Interviewer: How does an antibody grip a surface where aromatic and aliphatic side chains lie among polar groups and exposed backbone? That is the problem posed by our target, a DUF2188 domain-containing protein from Sphingomonadales.

The target sequence is: MTKTLPPKLPHARYIVLHHDGAWKINLNNSYYGPFATQAAAVESATATARQASEGGYPASVLLMKGTEFETLWTSEAA

The starting antibody Fv is: VH: QVQLVQSGAEVKKPGASVKVSCKASGYNFIFFAIHWVRQAPGQGLEWMGYIETNNGEPKYNEKFKGKATMTSDTSASTAYMELSSLRSDDTAVYYCARRLHEGYFMDYWGQGTTVTVSS VL: DIVMTQSPSTLSASVGDRVTITCKASQSVSRYLAWYQQKPGKAPKLLISDASRLRSGVPSRFSGSGSGTEFTLTISSLQPDDFATYFCQQNYNNLYTFGQGTKLEIK

Structure prediction before any mutation:
């Protein structure tokens, strides 16, 4: 692990994707999971993003579809 | 409804070990690191380290390497800290606290666990 | 190692006063600085993150400012509930160092 902090992101992006045979969430190049279904991954990501938003950190949940992203939830219109 | 509930107070003799637990509820445990912070009687807050709950990797304040061992059990949403070779100056309140990811601060804290080491 | 030094160590003030607590870092921590409030027998409570971001539910009389090496916590009109010990904390180098604390007492 490097000794430097990652860049502070002004907006936390929780990316839901299918990776290595399971549903996972990517945040800041880290993978979280596995989740049995897309719905379970989305629910967990959204609950977590809402908690970040309550702490004053803008957040969104995106679904990866090939090379494109669909916004499933966002804390505010940016 | 985010809650961190720590195990109860402990009284130990010098040379013993203690393992403090921190059970999380109201959020998905794997997204948050768990930090440990101590406060000796009448003293300030001292950061001890954290455990990354998604992969089980700890990071220690150098002062506490060899003294503290931080672990977690994701299936139980619980973090642990074990203190070894206890001395009287290990007497303190030990707090757990969660942090979303690197660059963020500790937003919810456990109630604290008093560890008293007396000969 | 980054050392966080608070001043003053103890501050006596009356209800209604404007108070300022200072935190100084031994090297730049950018805006990676938080303020916590702690009352006797209780866990610390996060008030401000990222130098100036007020946490939801914290009264607006609290404010934070600064960047780099010098930071301030200001209470614009002191209330009885504000008598406590205040800690700053940096996380610039992923080592989460606290300042030594400032005890705010009733004058």
């Amino acid at each position: 692990m490097t000794k430097t902090l990652p860049p502070k992101l002004p907006h936390a992006r929780y990316i839901v994707l299918h990776h290595d045979g399971a549903w996972k969430i990517n945040l800041n190049n880290s993978y979280y999971g596995p989740f049995a279904t897309q719905a379970a991954a989305v629910e967990s990501a959204t609950a977590t993003a809402r908690q970040a938003s309550e702490g004053g950190y803008p957040a969104s949940v995106l679904l990866m579809k090939g090379t494109e992203f669909e916004t499933l939830w966002t804390s505010e219109a940016a | 409804q985010v809650q961190l509930v720590q195990s109860g107070a402990e009284v130990k003799k010098p040379g013993a070990s203690v393992k403090v637990s921190c059970k999380a509820s109201g959020y998905n445990f794997i997204f948050f690191a768990i930090h440990w912070v101590r406060q000796a009687p009448g003293q300030g807050l001292e950061w001890m380290g954290y455990i990354e709950t998604n992969n089980g990797e700890p990071k220690y304040n150098e002062k506490f390497k060899g003294k503290a061992t931080m672990t977690s059990d994701t299936s139980a949403s619980t973090a642990y800290m074990e203190l070894s070779s206890l001395r009287s100056d290990d007497t303190a309140v030990y707090y757990c606290a969660r942090r979303l990811h690197e660059g963020y601060f500790m937003d919810y804290w456990g109630q604290g666990t008093t560890v008293t080491v007396s000969s | 190692d980054i050392v966080m030094t608070q001043s003053p160590s103890t501050l006596s003030a009356s209800v209604g006063d404007r108070v300022t607590i200072t935190c100084k870092a031994s090297q730049s921590v950018s805006r990676y600085l938080a303020w916590y409030q702690q009352k006797p027998g209780k866990a610390p409570k996060l008030l401000i993150s990222d130098a100036s971001r007020l946490r939801s539910g914290v009264p607006s009389r609290f404010s934070g400012s600064g960047s780099g090496t010098e930071f301030t916590l200001t209470i614009s009109s002191l209330q009885p509930d504000d008598f406590a010990t205040y800690f700053c904390q940096q996380n610039y180098n992923n080592l989460y160092t606290f300042g030594q604390g400032t005890k705010l007492e009733i004058k």

Designer: It has to cover the greasy parts while leaving polar groups with partners. All structures and outcomes here are computed, with no experiment behind them. Numbering runs sequentially along each chain rather than by an antibody scheme, and each round is compared with the template, the best design so far.

Interviewer: What comes of changing heavy-chain asparagine 28 to threonine and asparagine 54 to histidine?

Designer: The pair ranks far better and becomes the template. Heavy-chain Thr28 rests against target Ser44, where asparagine made a hydrogen bond, and heavy-chain His54 keeps the contact with target Tyr32. Nearby, heavy-chain Ile30 reaches target Gly33, and heavy-chain Phe31 adds target Phe35 and Ser44. A closer fit of CDR-H1 may explain the gain, though neither substitution can be credited alone.

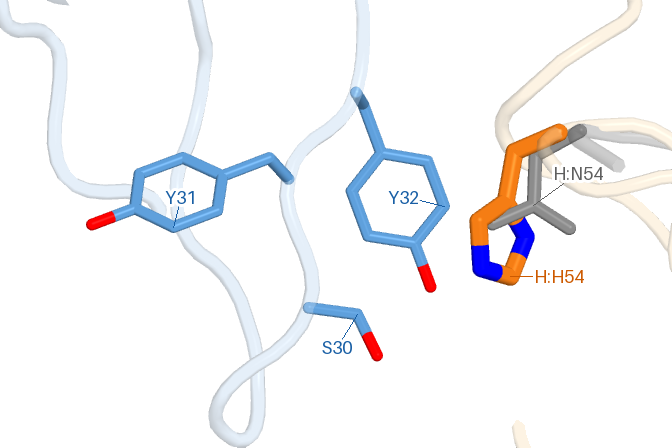
Heavy-chain asparagine 54 to histidine, with the old side chain gray, the new one orange, and target Ser30, Tyr31 and Tyr32 blue. Each close-up shows one of several predicted models, with close polar atoms joined by dashes; the discussion ignores those that don't recur across predictions.

Interviewer: And light-chain aspartate 50 to arginine?

Designer: It is predicted to be tolerated, ranking about the same, so the template stays. This CDR-L2 position trades a hydrogen bond to target Tyr57 for packing against Leu9. The pose shifts, and light-chain Arg53 gains contacts with target Gly55 and the Glu54 backbone, perhaps balancing the loss.

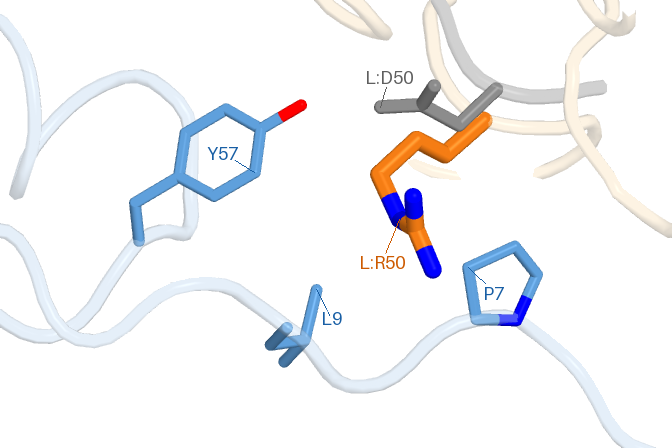
Light-chain aspartate 50 to arginine, with target Pro7, Leu9 and Tyr57.

Interviewer: What about heavy-chain arginine 98 to threonine?

Designer: The predicted effect is strongly negative. In the template, this CDR-H3 arginine hydrogen-bonds to target Gln51. Threonine is probably too short to do so, but the variant cannot be placed reliably, so its contacts are unknown.

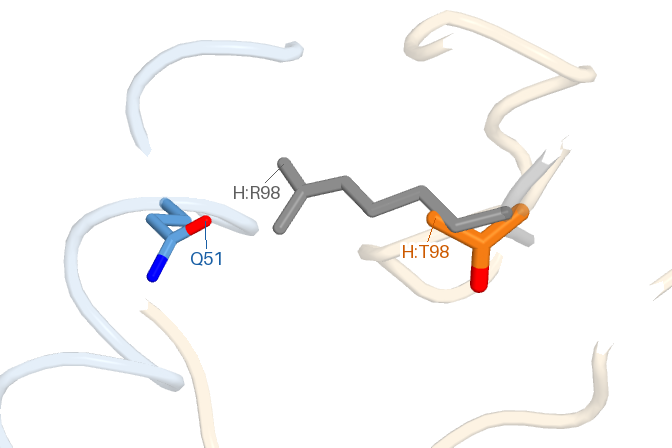
Heavy-chain arginine 98 to threonine, laid onto the template's pose beside target Gln51.

Interviewer: Suppose we change heavy-chain phenylalanine 31 to proline and light-chain serine 49 to glycine?

Designer: That ranks far worse, with no dependable binding geometry. Heavy-chain Phe31 normally lies against target Tyr14, Ile25 and Tyr32 on the strands, Phe35 in a loop, and Ser44, Ala45 and Thr48 on the helix. Proline probably cannot fill that space, while glycine removes the framework hydroxyl that bonds to target Tyr57. Either could be responsible.

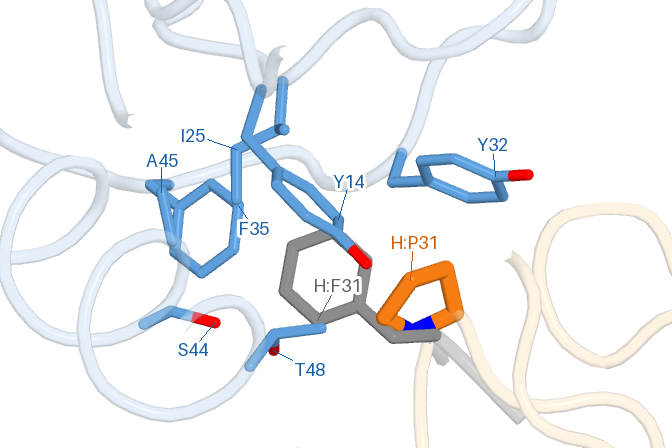
Heavy-chain phenylalanine 31 to proline, among target Tyr14, Ile25, Tyr32 and Phe35.

Interviewer: How about heavy-chain phenylalanine 31 to valine, with light-chain arginine 53 to threonine?

Designer: This variant is predicted to bind much more weakly. Of the ring's partners, valine keeps only target Tyr32 and Thr48, and the pose shifts, bringing light-chain Ser56 against target Glu54. Light-chain Thr53 still touches target Gly56, as arginine did, so I suspect valine's short reach matters more.

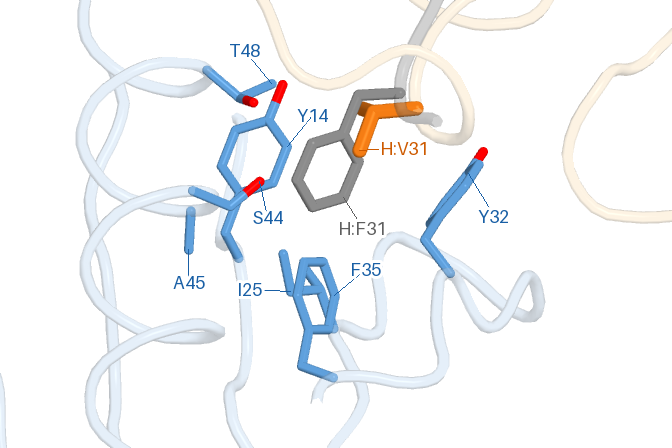
Heavy-chain phenylalanine 31 to valine, with target Tyr14, Ile25, Tyr32 and Thr48.

Interviewer: What follows from heavy-chain threonine 28 to alanine and light-chain arginine 53 to asparagine?

Designer: The predicted effect is neutral, and the template is kept. Alanine only grazes target Ser44 and Thr48, while asparagine replaces packing on target Gly56 with a hydrogen bond to the Gly55 backbone. Heavy-chain His101 also gains a bond to target Asn28. Neither replaced side chain seems essential, although gains could be masking losses.

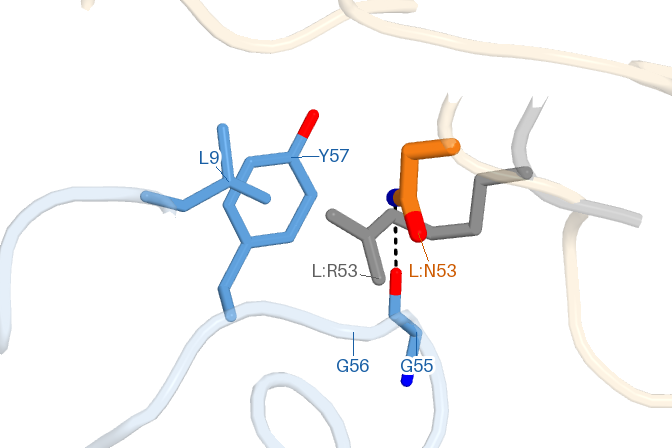
Light-chain arginine 53 to asparagine, near target Gly55, Gly56 and Tyr57.

Interviewer: And heavy-chain threonine 28 to histidine, with light-chain serine 49 to leucine?

Designer: Together they are expected to hurt badly. Histidine adds hydrogen bonds to target Glu43 and Ser44, but heavy-chain Ile30 loses target Gly33 and heavy-chain Phe31 loses target Phe35. Leucine meets target Tyr57 without serine's hydrogen bond. The new polar contacts apparently fail to repay those losses.

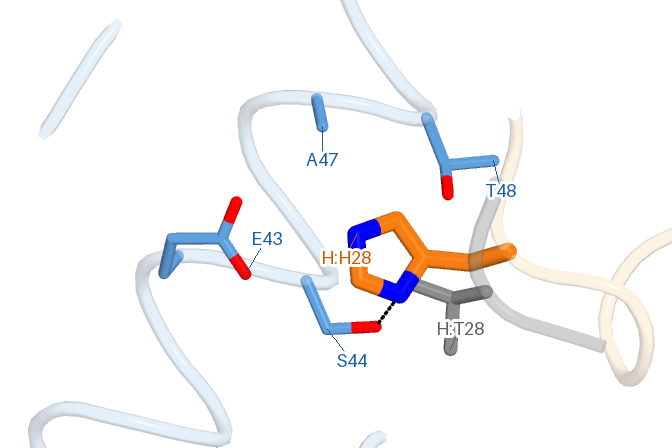
Heavy-chain threonine 28 to histidine, beside target Glu43, Ser44, Ala47 and Thr48.

Interviewer: This round combines heavy-chain threonine 28 to serine, heavy-chain phenylalanine 31 to arginine and light-chain serine 49 to tyrosine. How does it fare?

Designer: It ranks far worse and yields no trustworthy pose. Arginine would bring charge into the largely nonpolar patch that phenylalanine occupies, and tyrosine might crowd target Tyr57, serine's former partner. The packing on target Ser44 could suffer too, but these effects cannot be separated.

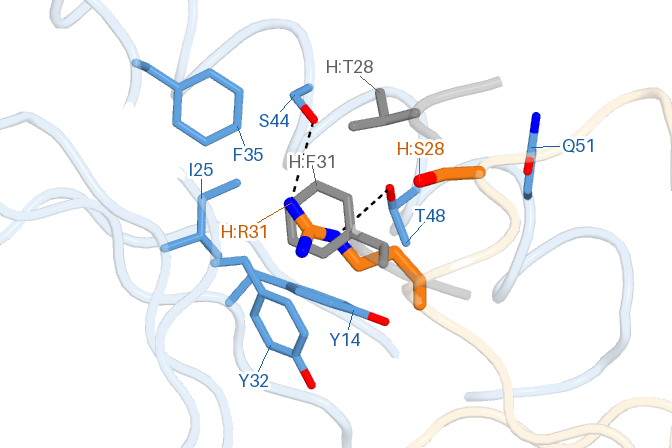
Heavy-chain phenylalanine 31 to arginine and threonine 28 to serine, with target Tyr14, Ile25, Tyr32 and Ser44.

Interviewer: What does heavy-chain phenylalanine 31 to glutamate do alone?

Designer: It is predicted to be severely damaging, and the antibody's placement becomes uncertain. Here the position itself is clearly responsible. The likely cost is giving up the ring's packing and stripping water from a carboxylate beside target Ile25 and its aromatic neighbours.

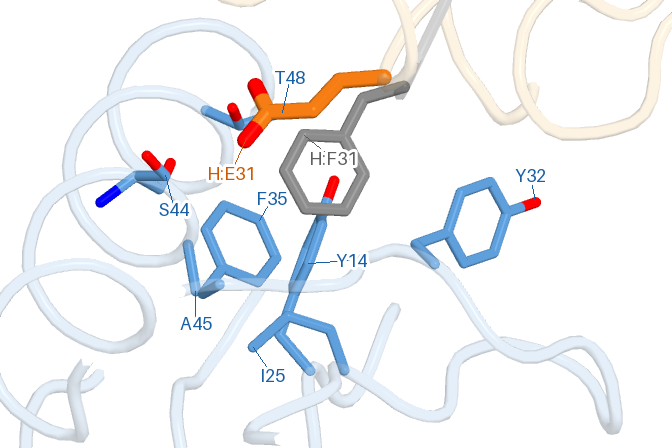
Heavy-chain phenylalanine 31 to glutamate, laid onto the template's pose among target Tyr14, Ile25, Tyr32 and Phe35.

Interviewer: What about heavy-chain threonine 28 to histidine with isoleucine 30 to tyrosine?

Designer: Much weaker binding is predicted. Histidine keeps the contact with target Ser44, but tyrosine touches only target Tyr32, where isoleucine also covered Gly33 and Phe35. Heavy-chain Phe31 loses target Phe35 as well. Similar losses accompany the earlier histidine at this position, so tyrosine cannot take all the blame.

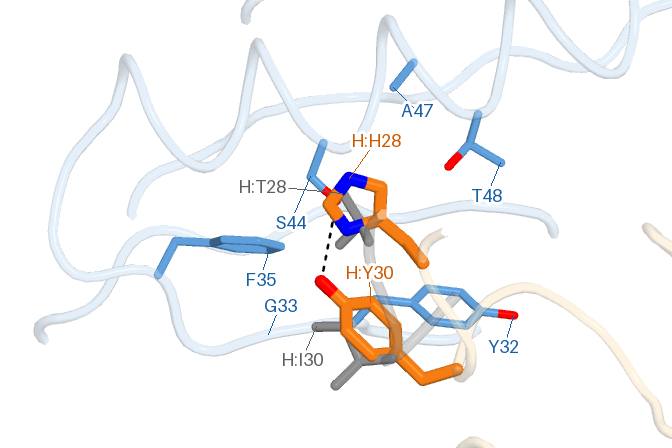
Heavy-chain isoleucine 30 to tyrosine and threonine 28 to histidine, with target Tyr32, Gly33, Phe35 and Ser44.

Interviewer: And light-chain arginine 55 to tyrosine?

Designer: That ranks worse. Arginine hydrogen-bonds to the backbone of target Gly55, which tyrosine merely brushes. Heavy-chain Tyr104 also loses target Tyr57, although heavy-chain Glu102 picks up target Leu27. A long, flexible donor seems to suit this backbone better than a rigid ring.

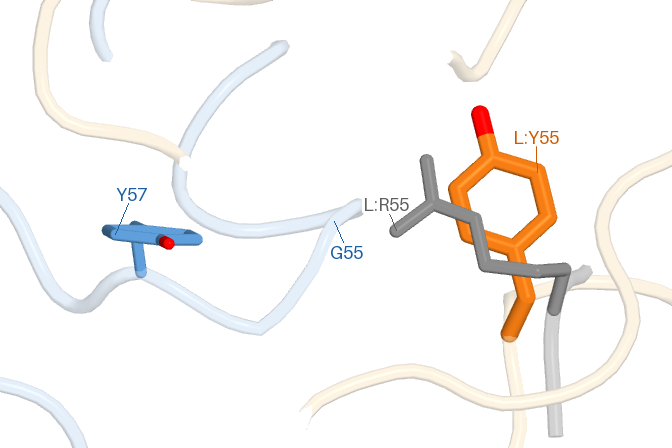
Light-chain arginine 55 to tyrosine, near target Gly55 and Tyr57.

Interviewer: Take heavy-chain isoleucine 30 to phenylalanine, heavy-chain histidine 101 to methionine and light-chain arginine 53 to lysine. What happens?

Designer: The predicted effect is sharply negative. Phenylalanine keeps isoleucine's partners, and lysine bonds to the backbone of target Gly56. Methionine lies against target Leu27 and Tyr32 but lacks histidine's hydrogen bond to Tyr14. Heavy-chain Thr28, Phe31 and Leu100 lose target Ser44, Phe35 and Ala52 respectively, suggesting a poorer fit across both loops.

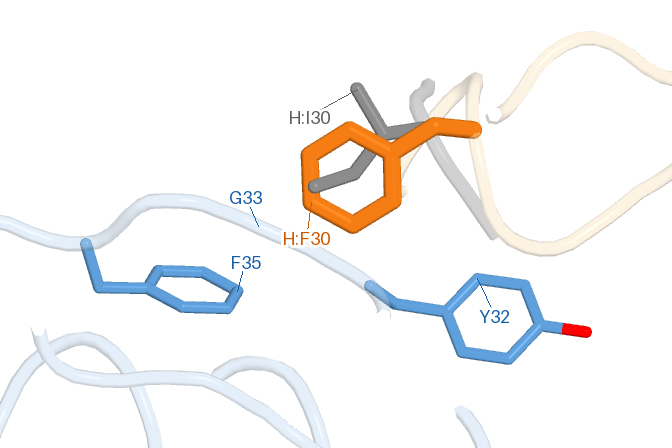
Heavy-chain isoleucine 30 to phenylalanine, beside target Tyr32, Gly33 and Phe35.

Interviewer: How do heavy-chain phenylalanine 31 to tyrosine and histidine 54 to glutamine fare?

Designer: They rank far worse, and no reliable complex emerges. Both original rings lean on target Tyr32. Glutamine removes one and tyrosine adds a hydroxyl to the other, but this round cannot tell which matters.

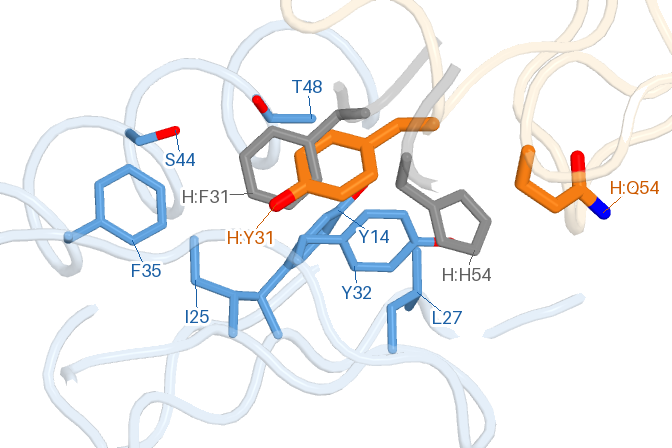
Heavy-chain phenylalanine 31 to tyrosine and histidine 54 to glutamine, with target Tyr14, Ile25, Leu27 and Tyr32.

Interviewer: Then what about heavy-chain phenylalanine 31 to tyrosine by itself?

Designer: It too is expected to hurt greatly, again leaving the pose unresolved. The hydroxyl alone is therefore enough. Presumably the ring's tip sits among target Tyr14, Ile25 and their neighbours with no room or partner for a polar group.

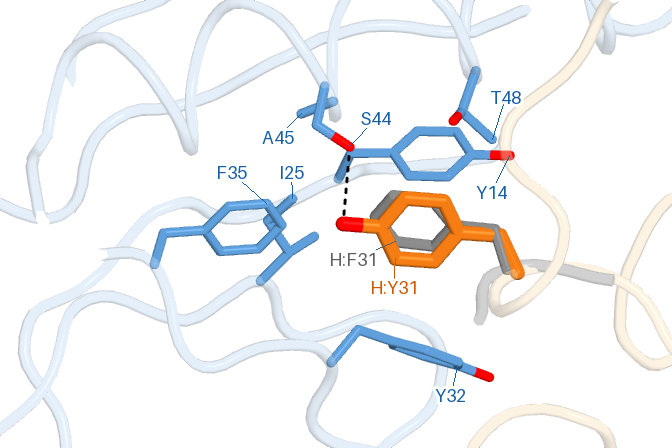
Heavy-chain phenylalanine 31 to tyrosine, among target Tyr14, Ile25, Phe35 and Ala45.

Interviewer: What does light-chain asparagine 91 to tyrosine do?

Designer: It is predicted to bind more tightly and becomes the template. Neither side chain at this CDR-L3 position touches the target consistently, so the effect looks indirect, perhaps through support of neighbouring loops. Heavy-chain Tyr104 gains a hydrogen bond to the target Gln51 backbone and contact with Gly55, and light-chain Tyr32 reaches target Leu9. In exchange, heavy-chain Phe32 leaves target Thr48 and light-chain Arg53 leaves target Gly56.

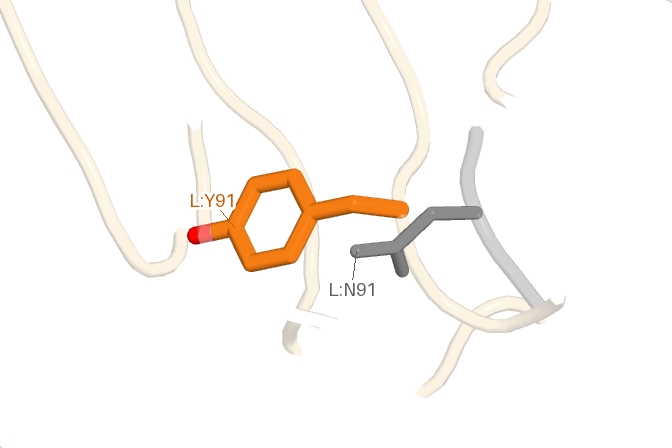
Light-chain asparagine 91 to tyrosine, with no target residue near enough to be drawn.

Interviewer: And heavy-chain phenylalanine 31 to methionine, histidine 101 to proline and phenylalanine 105 to tyrosine?

Designer: The combination is predicted to be advantageous, and all three enter the template. In a shifted pose, methionine retains target Tyr14, Ile25, Tyr32 and Thr48, plausibly because it is long, flexible and nonpolar. Proline sits against target Leu27 and Thr48, while heavy-chain Glu102 takes over histidine's hydrogen bond to target Tyr14. Where phenylalanine simply touched target Gly55, heavy-chain Tyr105 bonds to that backbone and meets target Tyr57. Heavy-chain Tyr104 gives up its recent gains. No single substitution can be credited.

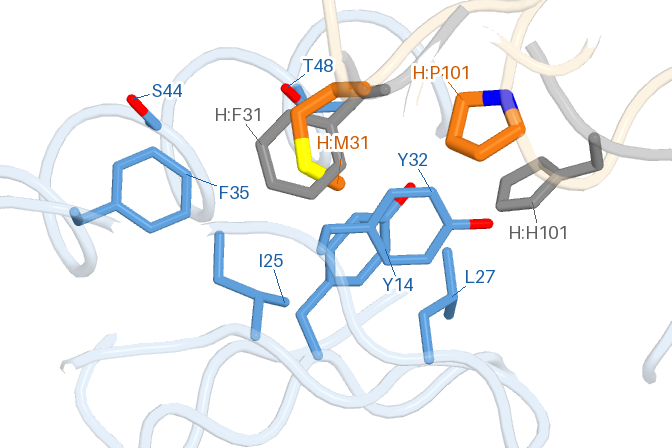
Heavy-chain phenylalanine 31 to methionine and histidine 101 to proline, with target Tyr14, Ile25, Leu27, Tyr32 and Thr48.

Interviewer: What about heavy-chain leucine 100 to tryptophan, heavy-chain proline 101 to serine and light-chain asparagine 94 to tyrosine?

Designer: That set ranks far worse. Tryptophan keeps target Gln51 and Ala52 but loses Tyr57, and serine trades target Leu27 and Thr48 for Tyr32. Tyrosine lies along target Lys3 to Leu5 without asparagine's hydrogen bonds to the Met1 and Lys3 backbone. Bonds from heavy-chain Glu102 to target Tyr14 and heavy-chain Tyr104 to target Pro6 also vanish, so lost hydrogen bonding may be the cost.

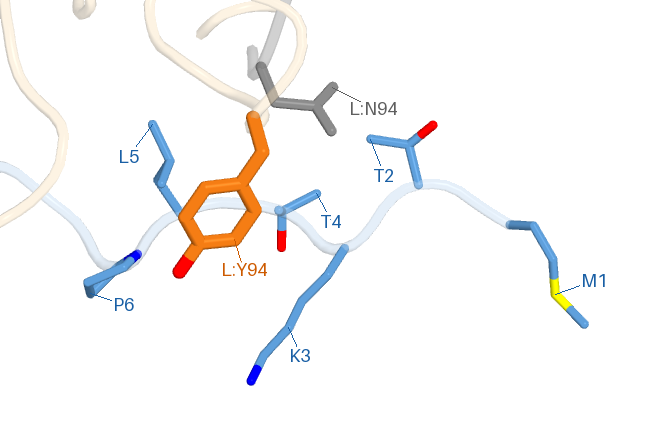
Light-chain asparagine 94 to tyrosine, alongside target Met1 through Pro6.

Interviewer: And heavy-chain tyrosine 105 to glycine, with light-chain arginine 53 to tyrosine and leucine 95 to threonine?

Designer: These are predicted to be highly damaging. Glycine gives up target Gly55 and Tyr57, and threonine loses leucine's contact with target Thr2. The pose shifts, and heavy-chain Tyr104 lets go of target Leu5 and Pro6. Light-chain Tyr53 keeps arginine's contacts with target Gly55 and Gly56, making the two smaller side chains the likelier causes.

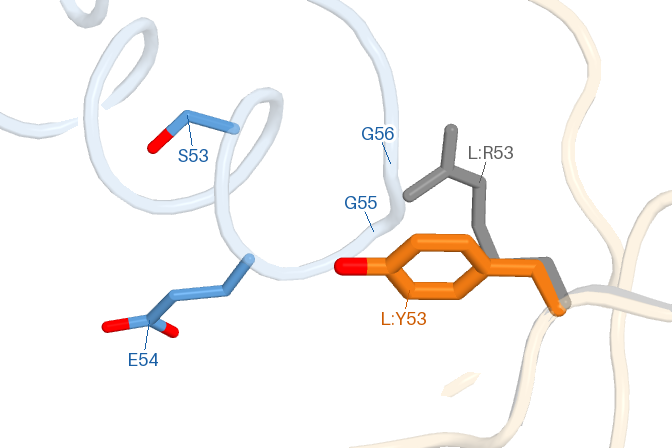
Light-chain arginine 53 to tyrosine, with the old binder laid onto the new pose near target Ser53 through Gly56.

Interviewer: Which design comes out best overall?

Designer: The one carrying heavy-chain Thr28, Met31, His54, Pro101 and Tyr105 with light-chain Tyr91. It ranks far better than the start, and its interface is predicted with confidence.

Its sequence is: VH: QVQLVQSGAEVKKPGASVKVSCKASGYTFIMFAIHWVRQAPGQGLEWMGYIETHNGEPKYNEKFKGKATMTSDTSASTAYMELSSLRSDDTAVYYCARRLPEGYYMDYWGQGTTVTVSS VL: DIVMTQSPSTLSASVGDRVTITCKASQSVSRYLAWYQQKPGKAPKLLISDASRLRSGVPSRFSGSGSGTEFTLTISSLQPDDFATYFCQQYYNNLYTFGQGTKLEIK

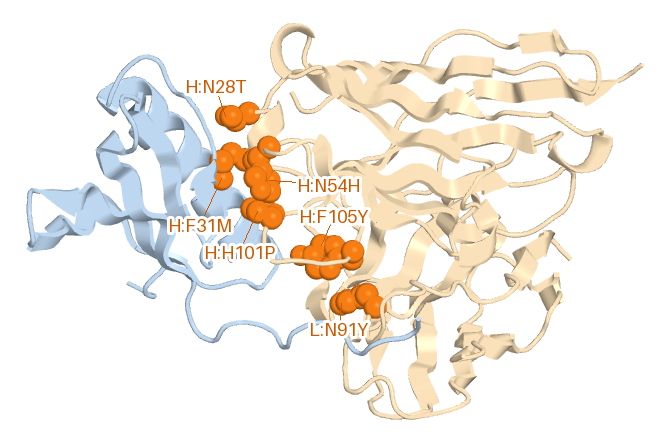
The whole final complex, with the target pale blue, the binder pale orange and side chains that differ from the start as orange spheres.

Interviewer: So what does this target want from a binder?

Designer: The predictions favor a sizeable nonpolar side chain at heavy-chain position 31, against target Tyr14, Ile25, Tyr32 and Thr48. Phenylalanine serves, as does methionine alongside its CDR-H3 companions. Around it they favor compact heavy-chain Thr28 and Ile30, with heavy-chain His54 on target Tyr32.

In CDR-H3, the preferred design pairs packing by heavy-chain Leu100 and Pro101 with hydrogen bonds from heavy-chain Arg98, Glu102, Tyr104 and Tyr105 to target Gln51, Tyr14, Pro6 and Gly55 respectively. Light-chain Asn94 holds the target's N-terminal backbone, with light-chain Leu95 packed beside it, while light-chain Tyr91 appears to help indirectly.

The predictions argue against charge or a ring hydroxyl at heavy-chain position 31, against shortening heavy-chain Arg98, and against tyrosine at light-chain position 55. With less certainty, because those substitutions come in groups, they also disfavor small residues at heavy-chain positions 31 and 105, and bulky rings at heavy-chain positions 28, 30 and 100 or light-chain position 94.